The target is a HIT (histidine triad) family protein from an Erysipelotrichaceae bacterium. Its binding site combines a hydrophobic patch near the N-terminus with a histidine-lined pocket and neighbouring loops.

Target sequence: MCVFCKIAKHEIPSKVVYEDDVVLAFLDIQPVTKGHTLIIPKKHYANYAETPSDVVARVHEVAVLLTKRYDEVLKPAGFNLLSNMHEAAGQTMFHTHFHLIPRYDENDGLLLKFSHLSDADCSAEECQKLMQK

Starting minibinder, 68 residues: QSAEDAKKAEEFIAAAREDLREAKARGVKALLDTARDLTEEFQRRFPVDRFPDQTNKFLLVLLRYMSW

The predicted pose of the binder on its target:
């Protein structure tokens, strides 16, 4: 029972901003900014890493198209495009989705918080060595 | 009977909304655990083949908190 599958089949209504045979884009019902958009494959995949590369490519093509339209209509100052993979990254819906989030100013609803790792926790050099094995 | 069962489904959905709101405030794990438990109970009490409209309403309540 996946709500995004039902939305893709038009069994649950949504505010659609783009649709083709592969993807559906619709407005988030709890937006963090004006124009906060979800772009989903119509087929069910658990997350970005499990989604076929041609499907992901189509999502990105649609995301670019939508940024140009939002530039004309909403005139944001920028965009974030993100997709969470697994619970630890904050994924709460286990159907692949990308957030396209128009950004306006420092008072908009997307707050990004960073804490940097110390050298003792994991160095970039050490991580690079692990990836080269 | 059918009308009374539909009213019980609506009452469940209203309570679920509050439970999800409170769970989200505690964090992603609490939200996922609560959503799983509510979904299992809803499906048990209100089968989708008999409660299609209420099932869609319940799913929209989930979406309100679980679109990330």

All structures and binding effects here come from computer prediction, with none measured in a laboratory. Each mutant changes binder residues and is compared with the parent sequence, meaning the best design so far.

Problem: Binder L59 touches target M1, V3, K6 and I12, M66 meets target T92, and W68 occupies the pocket. Is L59W/M66L/W68F worth synthesizing for tighter binding?

Solution: No, predicted binding is far worse. No reliable bound arrangement emerges. Crowding at 59 or poorer pocket filling could be responsible.

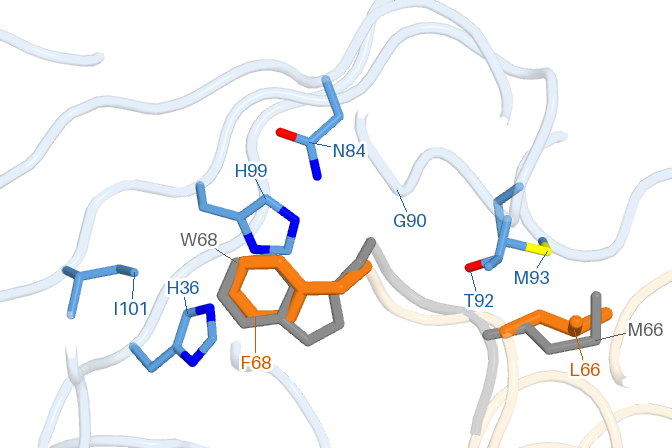
W68F and M66L near target H36, T92 and H99, with old side chains gray, new ones orange and target residues blue. In every panel, a dashed line is a polar contact in that particular model; the text counts only contacts that most of the models share.

Problem: L32, in binder helix 2, rests against target E87, T92 and F94. Does L32I favour or disfavour complex formation?

Solution: Neither, by prediction, so the parent sequence stays. Isoleucine loses target T92 while binder K29 gains target E87, perhaps an even trade.

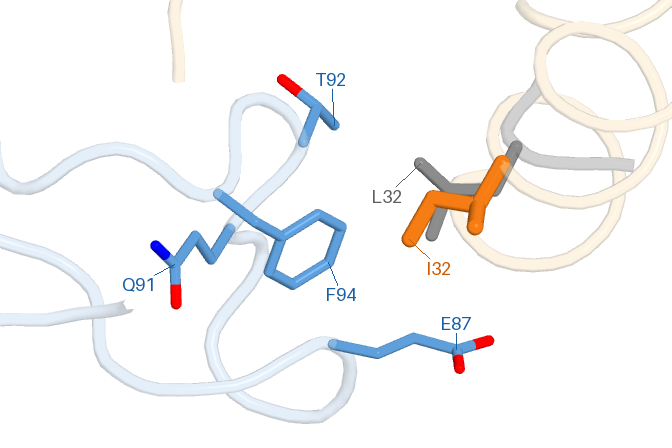
L32I beside target E87, T92 and F94.

Problem: In binder helix 3, F58 grazes target M1, L60 touches target I12, and L63 meets target V3, F4 and I29. How does F58L/L60R/L63I look?

Solution: Poor; modelled binding deteriorates. Positions 60 and 63 keep their partners, but 58 disengages and binder N56 loses target I12. Charge or beta-branching may suit this greasy patch badly.

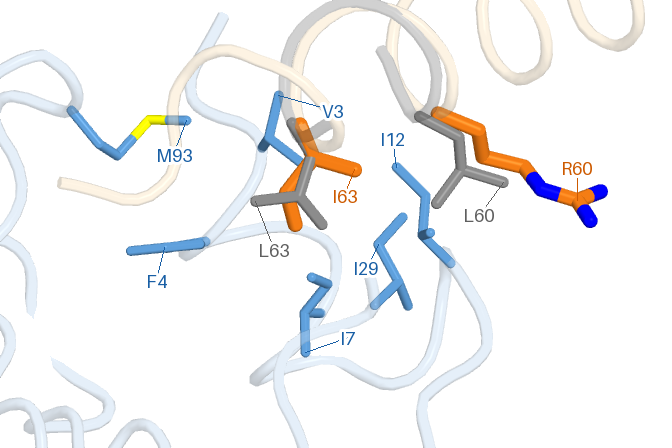
L63I and L60R near target V3, F4 and I12.

Problem: Binder K8 and E18, in helix 1, lack steady contacts, while Q43 touches target M1. Is K8E/E18V/Q43E worth making?

Solution: Probably not; predicted binding looks unchanged. E43 still touches target M1, and the others remain outside the interface.

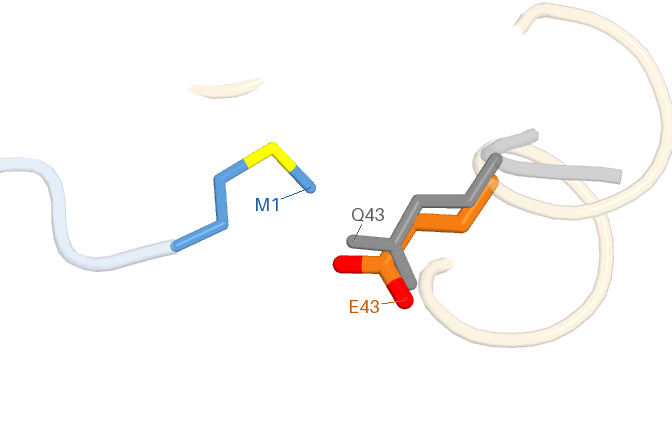
Q43E beside target M1.

Problem: Binder N56 hydrogen-bonds to target E11's backbone. In the binder's tail, M66 meets target T92 and S67 hydrogen-bonds to target D28. Does N56W/M66Y/S67V favour the complex?

Solution: It is strongly disfavoured in the prediction, which cannot place the binder reliably. Added bulk and lost hydrogen bonds are plausible causes.

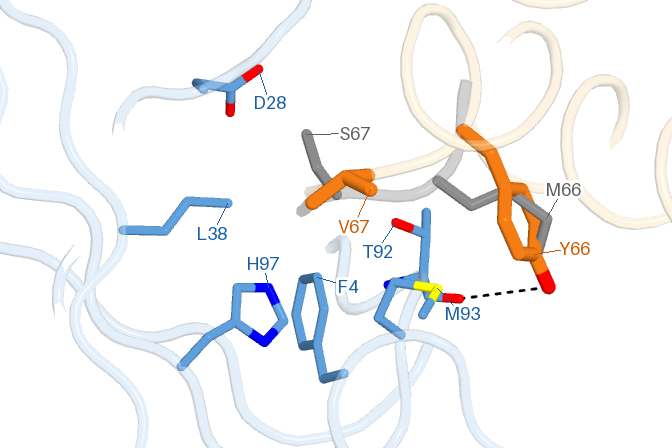
S67V and M66Y near target D28 and T92.

Problem: Binder V28 skims the target loop around G90, R64 touches target Q30, and S67 bonds to target D28. How does V28F/R64S/S67E look?

Solution: Poor; computed binding weakens. F28 settles against the loop, but S64 scarcely reaches the target, and E67 puts negative charge beside target D28, probably repelling it.

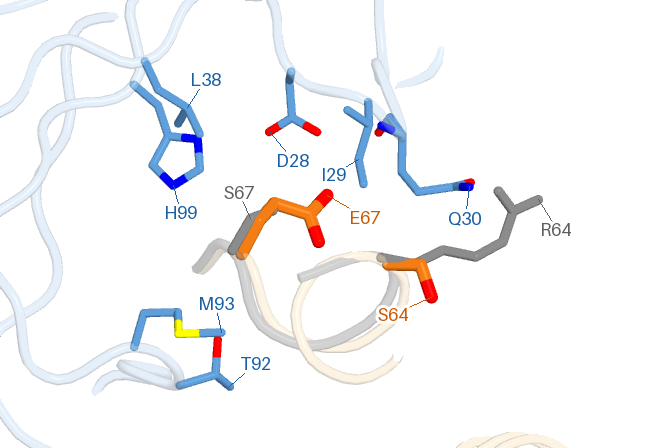
S67E and R64S near target D28 and Q30.

Problem: Binder L59 lies against target M1, V3, K6 and I12. Is L59A worth synthesizing?

Solution: Yes, predicted binding improves, and this becomes the parent sequence. Alanine only brushes those residues and binder Q43 loosens from target M1, but binder L62 and L63 gain target V3 and I7, respectively. A smaller side chain may let helix 3 sit closer.

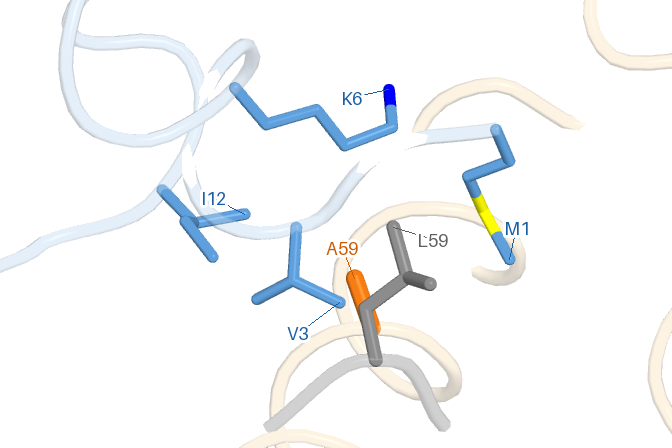
L59A facing target M1, V3, K6 and I12.

Problem: Binder L31 grazes target T92, M66 rests on it, and R64 meets target Q30. Does L31I/R64Q/M66F favour complex formation?

Solution: No, it is predicted to be heavily disfavoured. No dependable complex appears; possibly the tail cannot accommodate a rigid ring at 66.

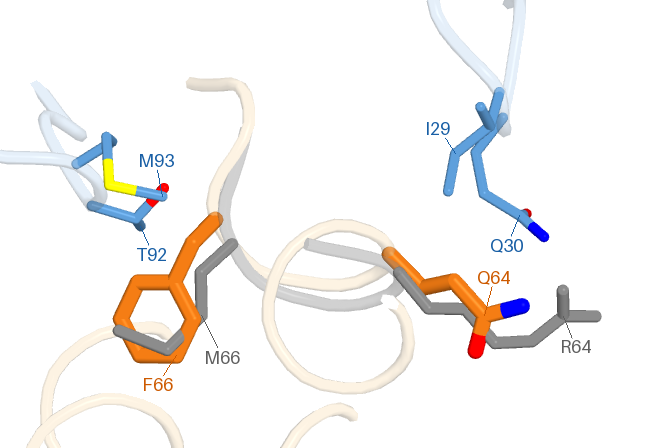
M66F and R64Q near target Q30 and T92.

Problem: Binder K29 brushes target E87, while R64 and M66 contact target Q30 and T92. How does K29I/R64S/M66T look?

Solution: Very poor; predicted binding falls sharply, and the binder's placement is uncertain. An earlier mutant containing R64S still docked, so suspicion falls on losing methionine.

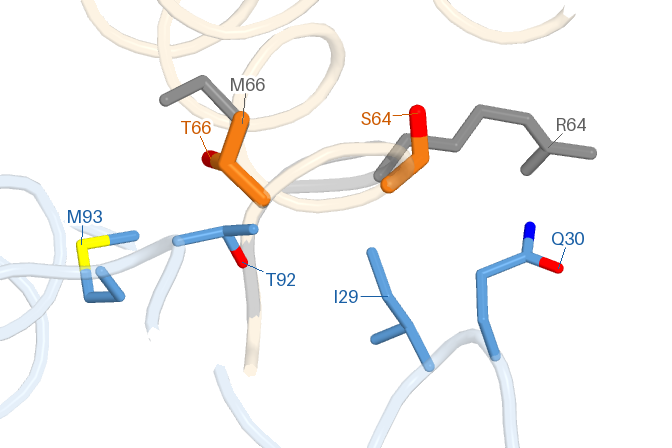
M66T and R64S near target Q30 and T92.

Problem: Binder L60 now touches target P13, L63 meets target V3, F4, I7 and I29, and R64 meets target Q30. Is L60F/L63I/R64Q worth making?

Solution: No, it is expected to bind worse. F60 and Q64 shift to target I29, while I63 loses target I7 and I29. Leucine's shape may fit better at 63.

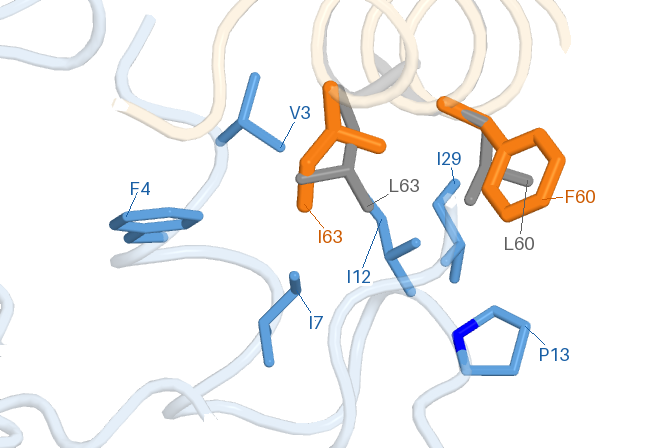
L63I and L60F near target I7, P13 and I29.

Problem: Binder K29 only grazes target E87. Does K29R favour or disfavour the complex?

Solution: Neither; modelled formation is about the same, and the change is not kept. Arginine forms a salt bridge with target E87, perhaps too exposed to water to add much.

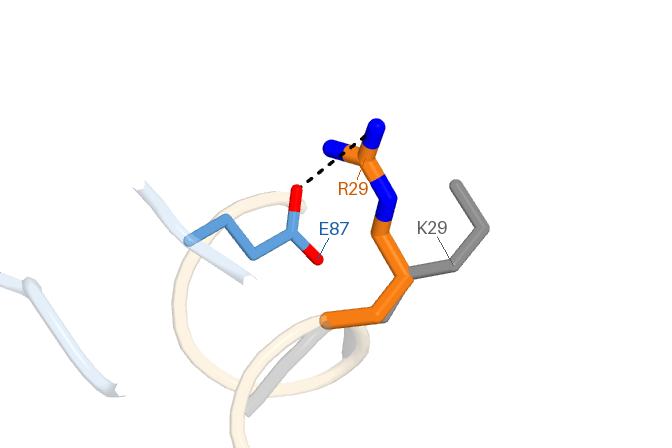
K29R beside target E87.

Problem: Binder L31 skims target T92, A59 skims the hydrophobic patch, and R64 touches target Q30. How does L31I/A59L/R64Q look?

Solution: Poor; predicted binding declines. I31 and Q64 lose grip. Leucine recovers its old contacts, but binder L62 and L63 lose target V3 and I7, again suggesting that bulk at 59 props the helix away.

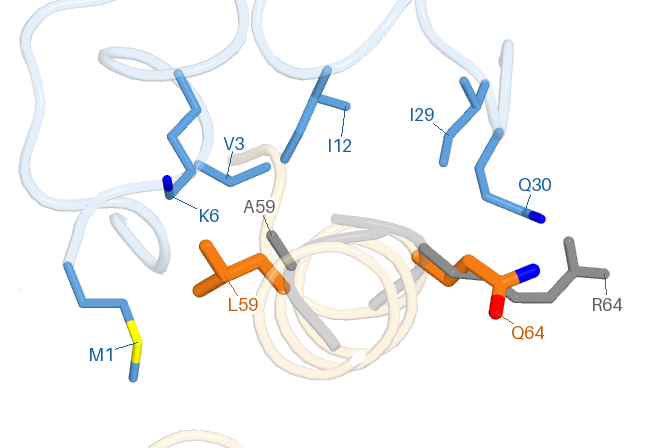
A59L and R64Q near target V3, K6 and Q30.

Problem: Binder K29 brushes target E87, L32 touches target E87, T92 and F94, and T55 grazes target M1 and K6. Is K29M/L32R/T55S worth synthesizing?

Solution: No, computed binding is weaker. R32 adds a salt bridge to target E87 and bonds to nearby backbone, and S55 bonds to target K6. These may not repay desolvating arginine and losing contact with target F94.

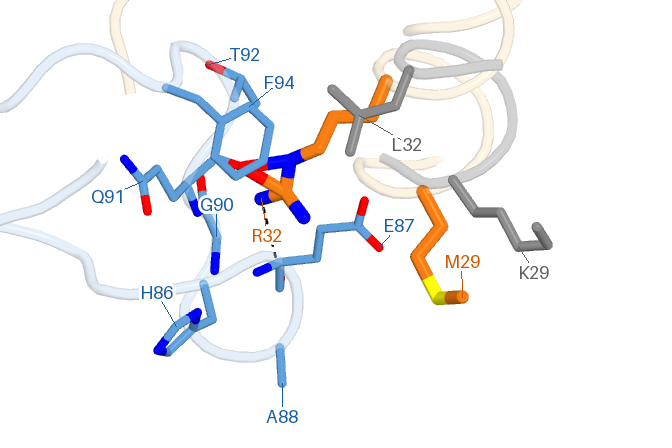
L32R and K29M near target E87 and F94.

Problem: Binder T34 in helix 2 and V48 in the following loop lack steady contacts, and Q43 grazes target M1. Does T34V/Q43E/V48E favour complex formation?

Solution: Yes, the prediction favours it, and all three changes enter the parent sequence. E43 hydrogen-bonds to target M1's backbone, and E48 forms a salt bridge with target K6, despite nearby target E11. These links probably explain the gain, since V34 stays uninvolved.

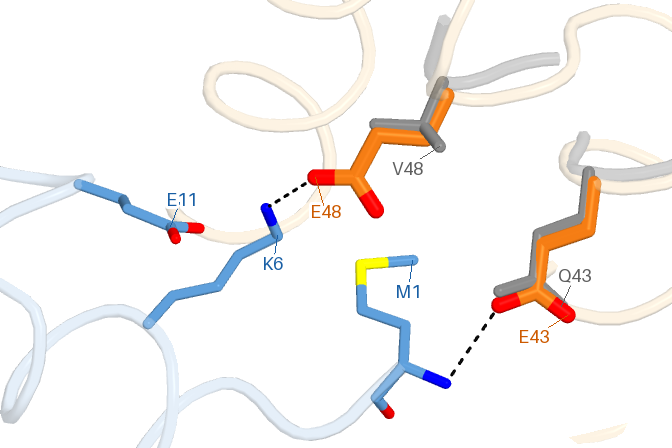
V48E and Q43E near target M1, K6 and E11.

Problem: Binder E10 and A15, in helix 1, lie outside the interface, while L60 touches target I12 and P13. How does E10R/A15R/L60M look?

Solution: Promising: predicted binding improves, and this becomes the parent sequence. M60 keeps the same partners, binder A59 settles against target K6, and neither arginine makes steady contact. Methionine's flexibility might help, but the contacts leave the cause unclear.

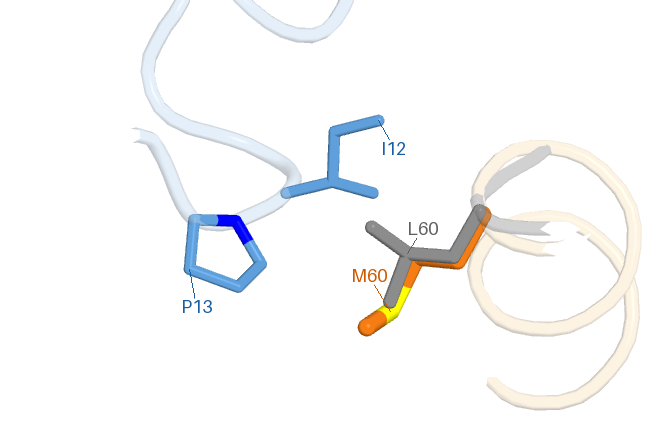
L60M beside target I12 and P13.

Problem: Binder Q1 and K8 have no stable partners, and K29 brushes target E87. Is Q1P/K8E/K29R worth making?

Solution: Probably not; computed binding looks unchanged. The salt bridge to target E87 reappears, again without evident benefit.

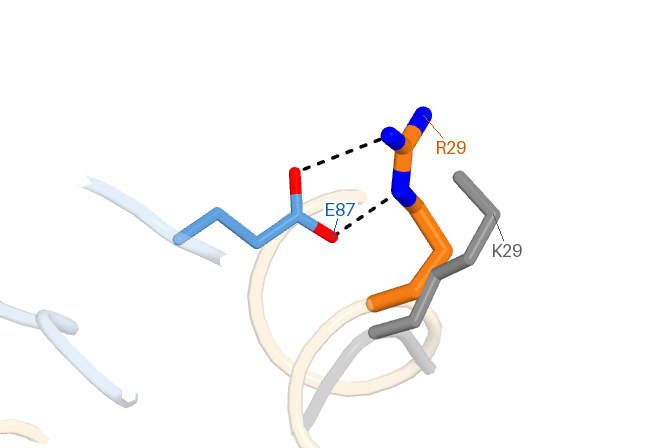
K29R next to target E87.

Problem: Binder N56 hydrogen-bonds to target K6 and the backbone of target E11, while F58 and L62 cover target M1 and V3. Does N56D/F58V/L62V favour the complex?

Solution: It is strongly disfavoured in the prediction. D56 pairs with target K6 but loses the backbone bond and faces target E11's like charge. V62 retains its partner, while V58 hardly reaches target M1. Repulsion and thinner packing may combine.

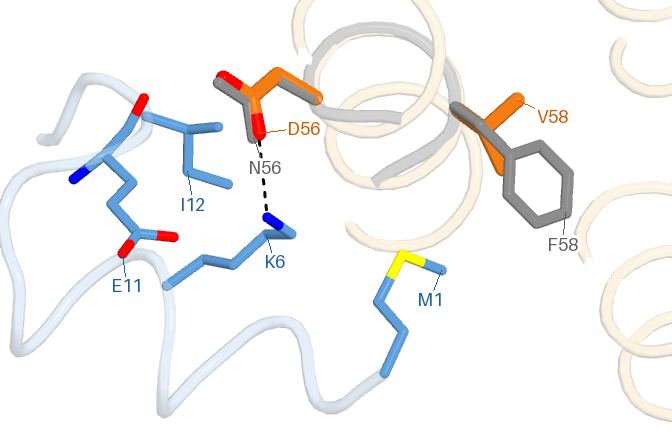
N56D and F58V near target M1, K6 and E11.

Problem: Binder T39 grazes target M1, E48 pairs with target K6, and L62 touches target V3. How does T39S/E48S/L62K look?

Solution: Poor; modelled binding deteriorates. K62 still reaches target V3, but both serines are disengaged, and binder E43 and F58 lose their hold on target M1. Those losses, including the salt bridge, likely contribute.

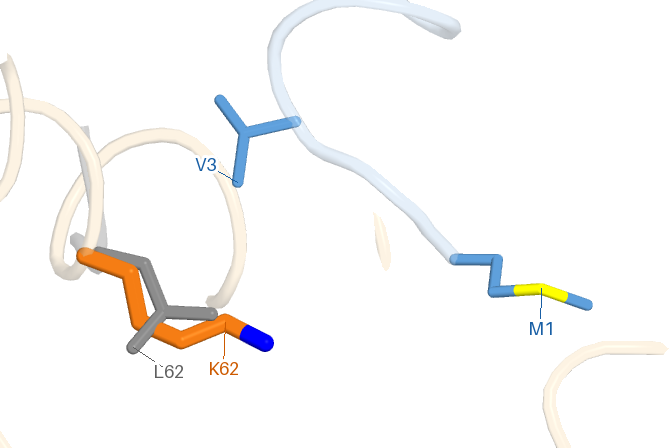
L62K near target M1 and V3.

Problem: Binder loop residues D49 and F51 lack steady contacts, while M60 touches target I12 and P13. Is D49E/F51N/M60L worth synthesizing?

Solution: No, it is predicted to bind worse. Contacts are unchanged and do not explain this. Methionine may fit better, or the loop changes may disturb the binder's shape.

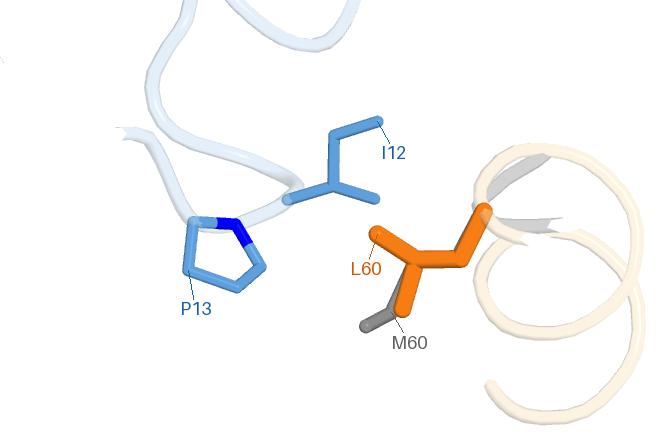
M60L beside target I12 and P13.

The best design carries E10R, A15R, T34V, Q43E, V48E, L59A and L60M. It is predicted to bind far better than the start, with a confidently modelled interface.

Final sequence: QSAEDAKKAREFIARAREDLREAKARGVKALLDVARDLTEEFERRFPEDRFPDQTNKFAMVLLRYMSW

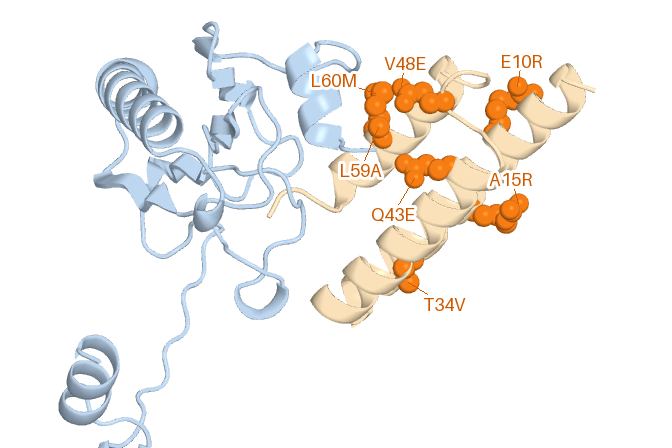
The final complex, with the target pale blue, the binder pale orange and changed side chains as orange spheres.

The predictions favour a binder that lays a hydrophobic helix across target M1, V3, F4, I7, I12 and P13, using F58, M60, L62 and L63 around a small A59. Polar groups border this patch: binder E43 bonds to target M1's backbone, E48 pairs with target K6, and neutral N56 bonds to target E11's backbone. In the tail, M66 rests on target T92, small polar S67 bonds to target D28, and aromatic W68 fills the pocket at target H36, L82 and H99. Binder position 32 accepts leucine or isoleucine against target F94.

The predictions argue against bulk at 59, acidic residues at 56 or 67, isoleucine at 63 and especially replacing M66, while extra salt bridges to target E87 bring no evident gain. Most of these preferences are inferred from combined changes; only L59A shows a predicted benefit in isolation.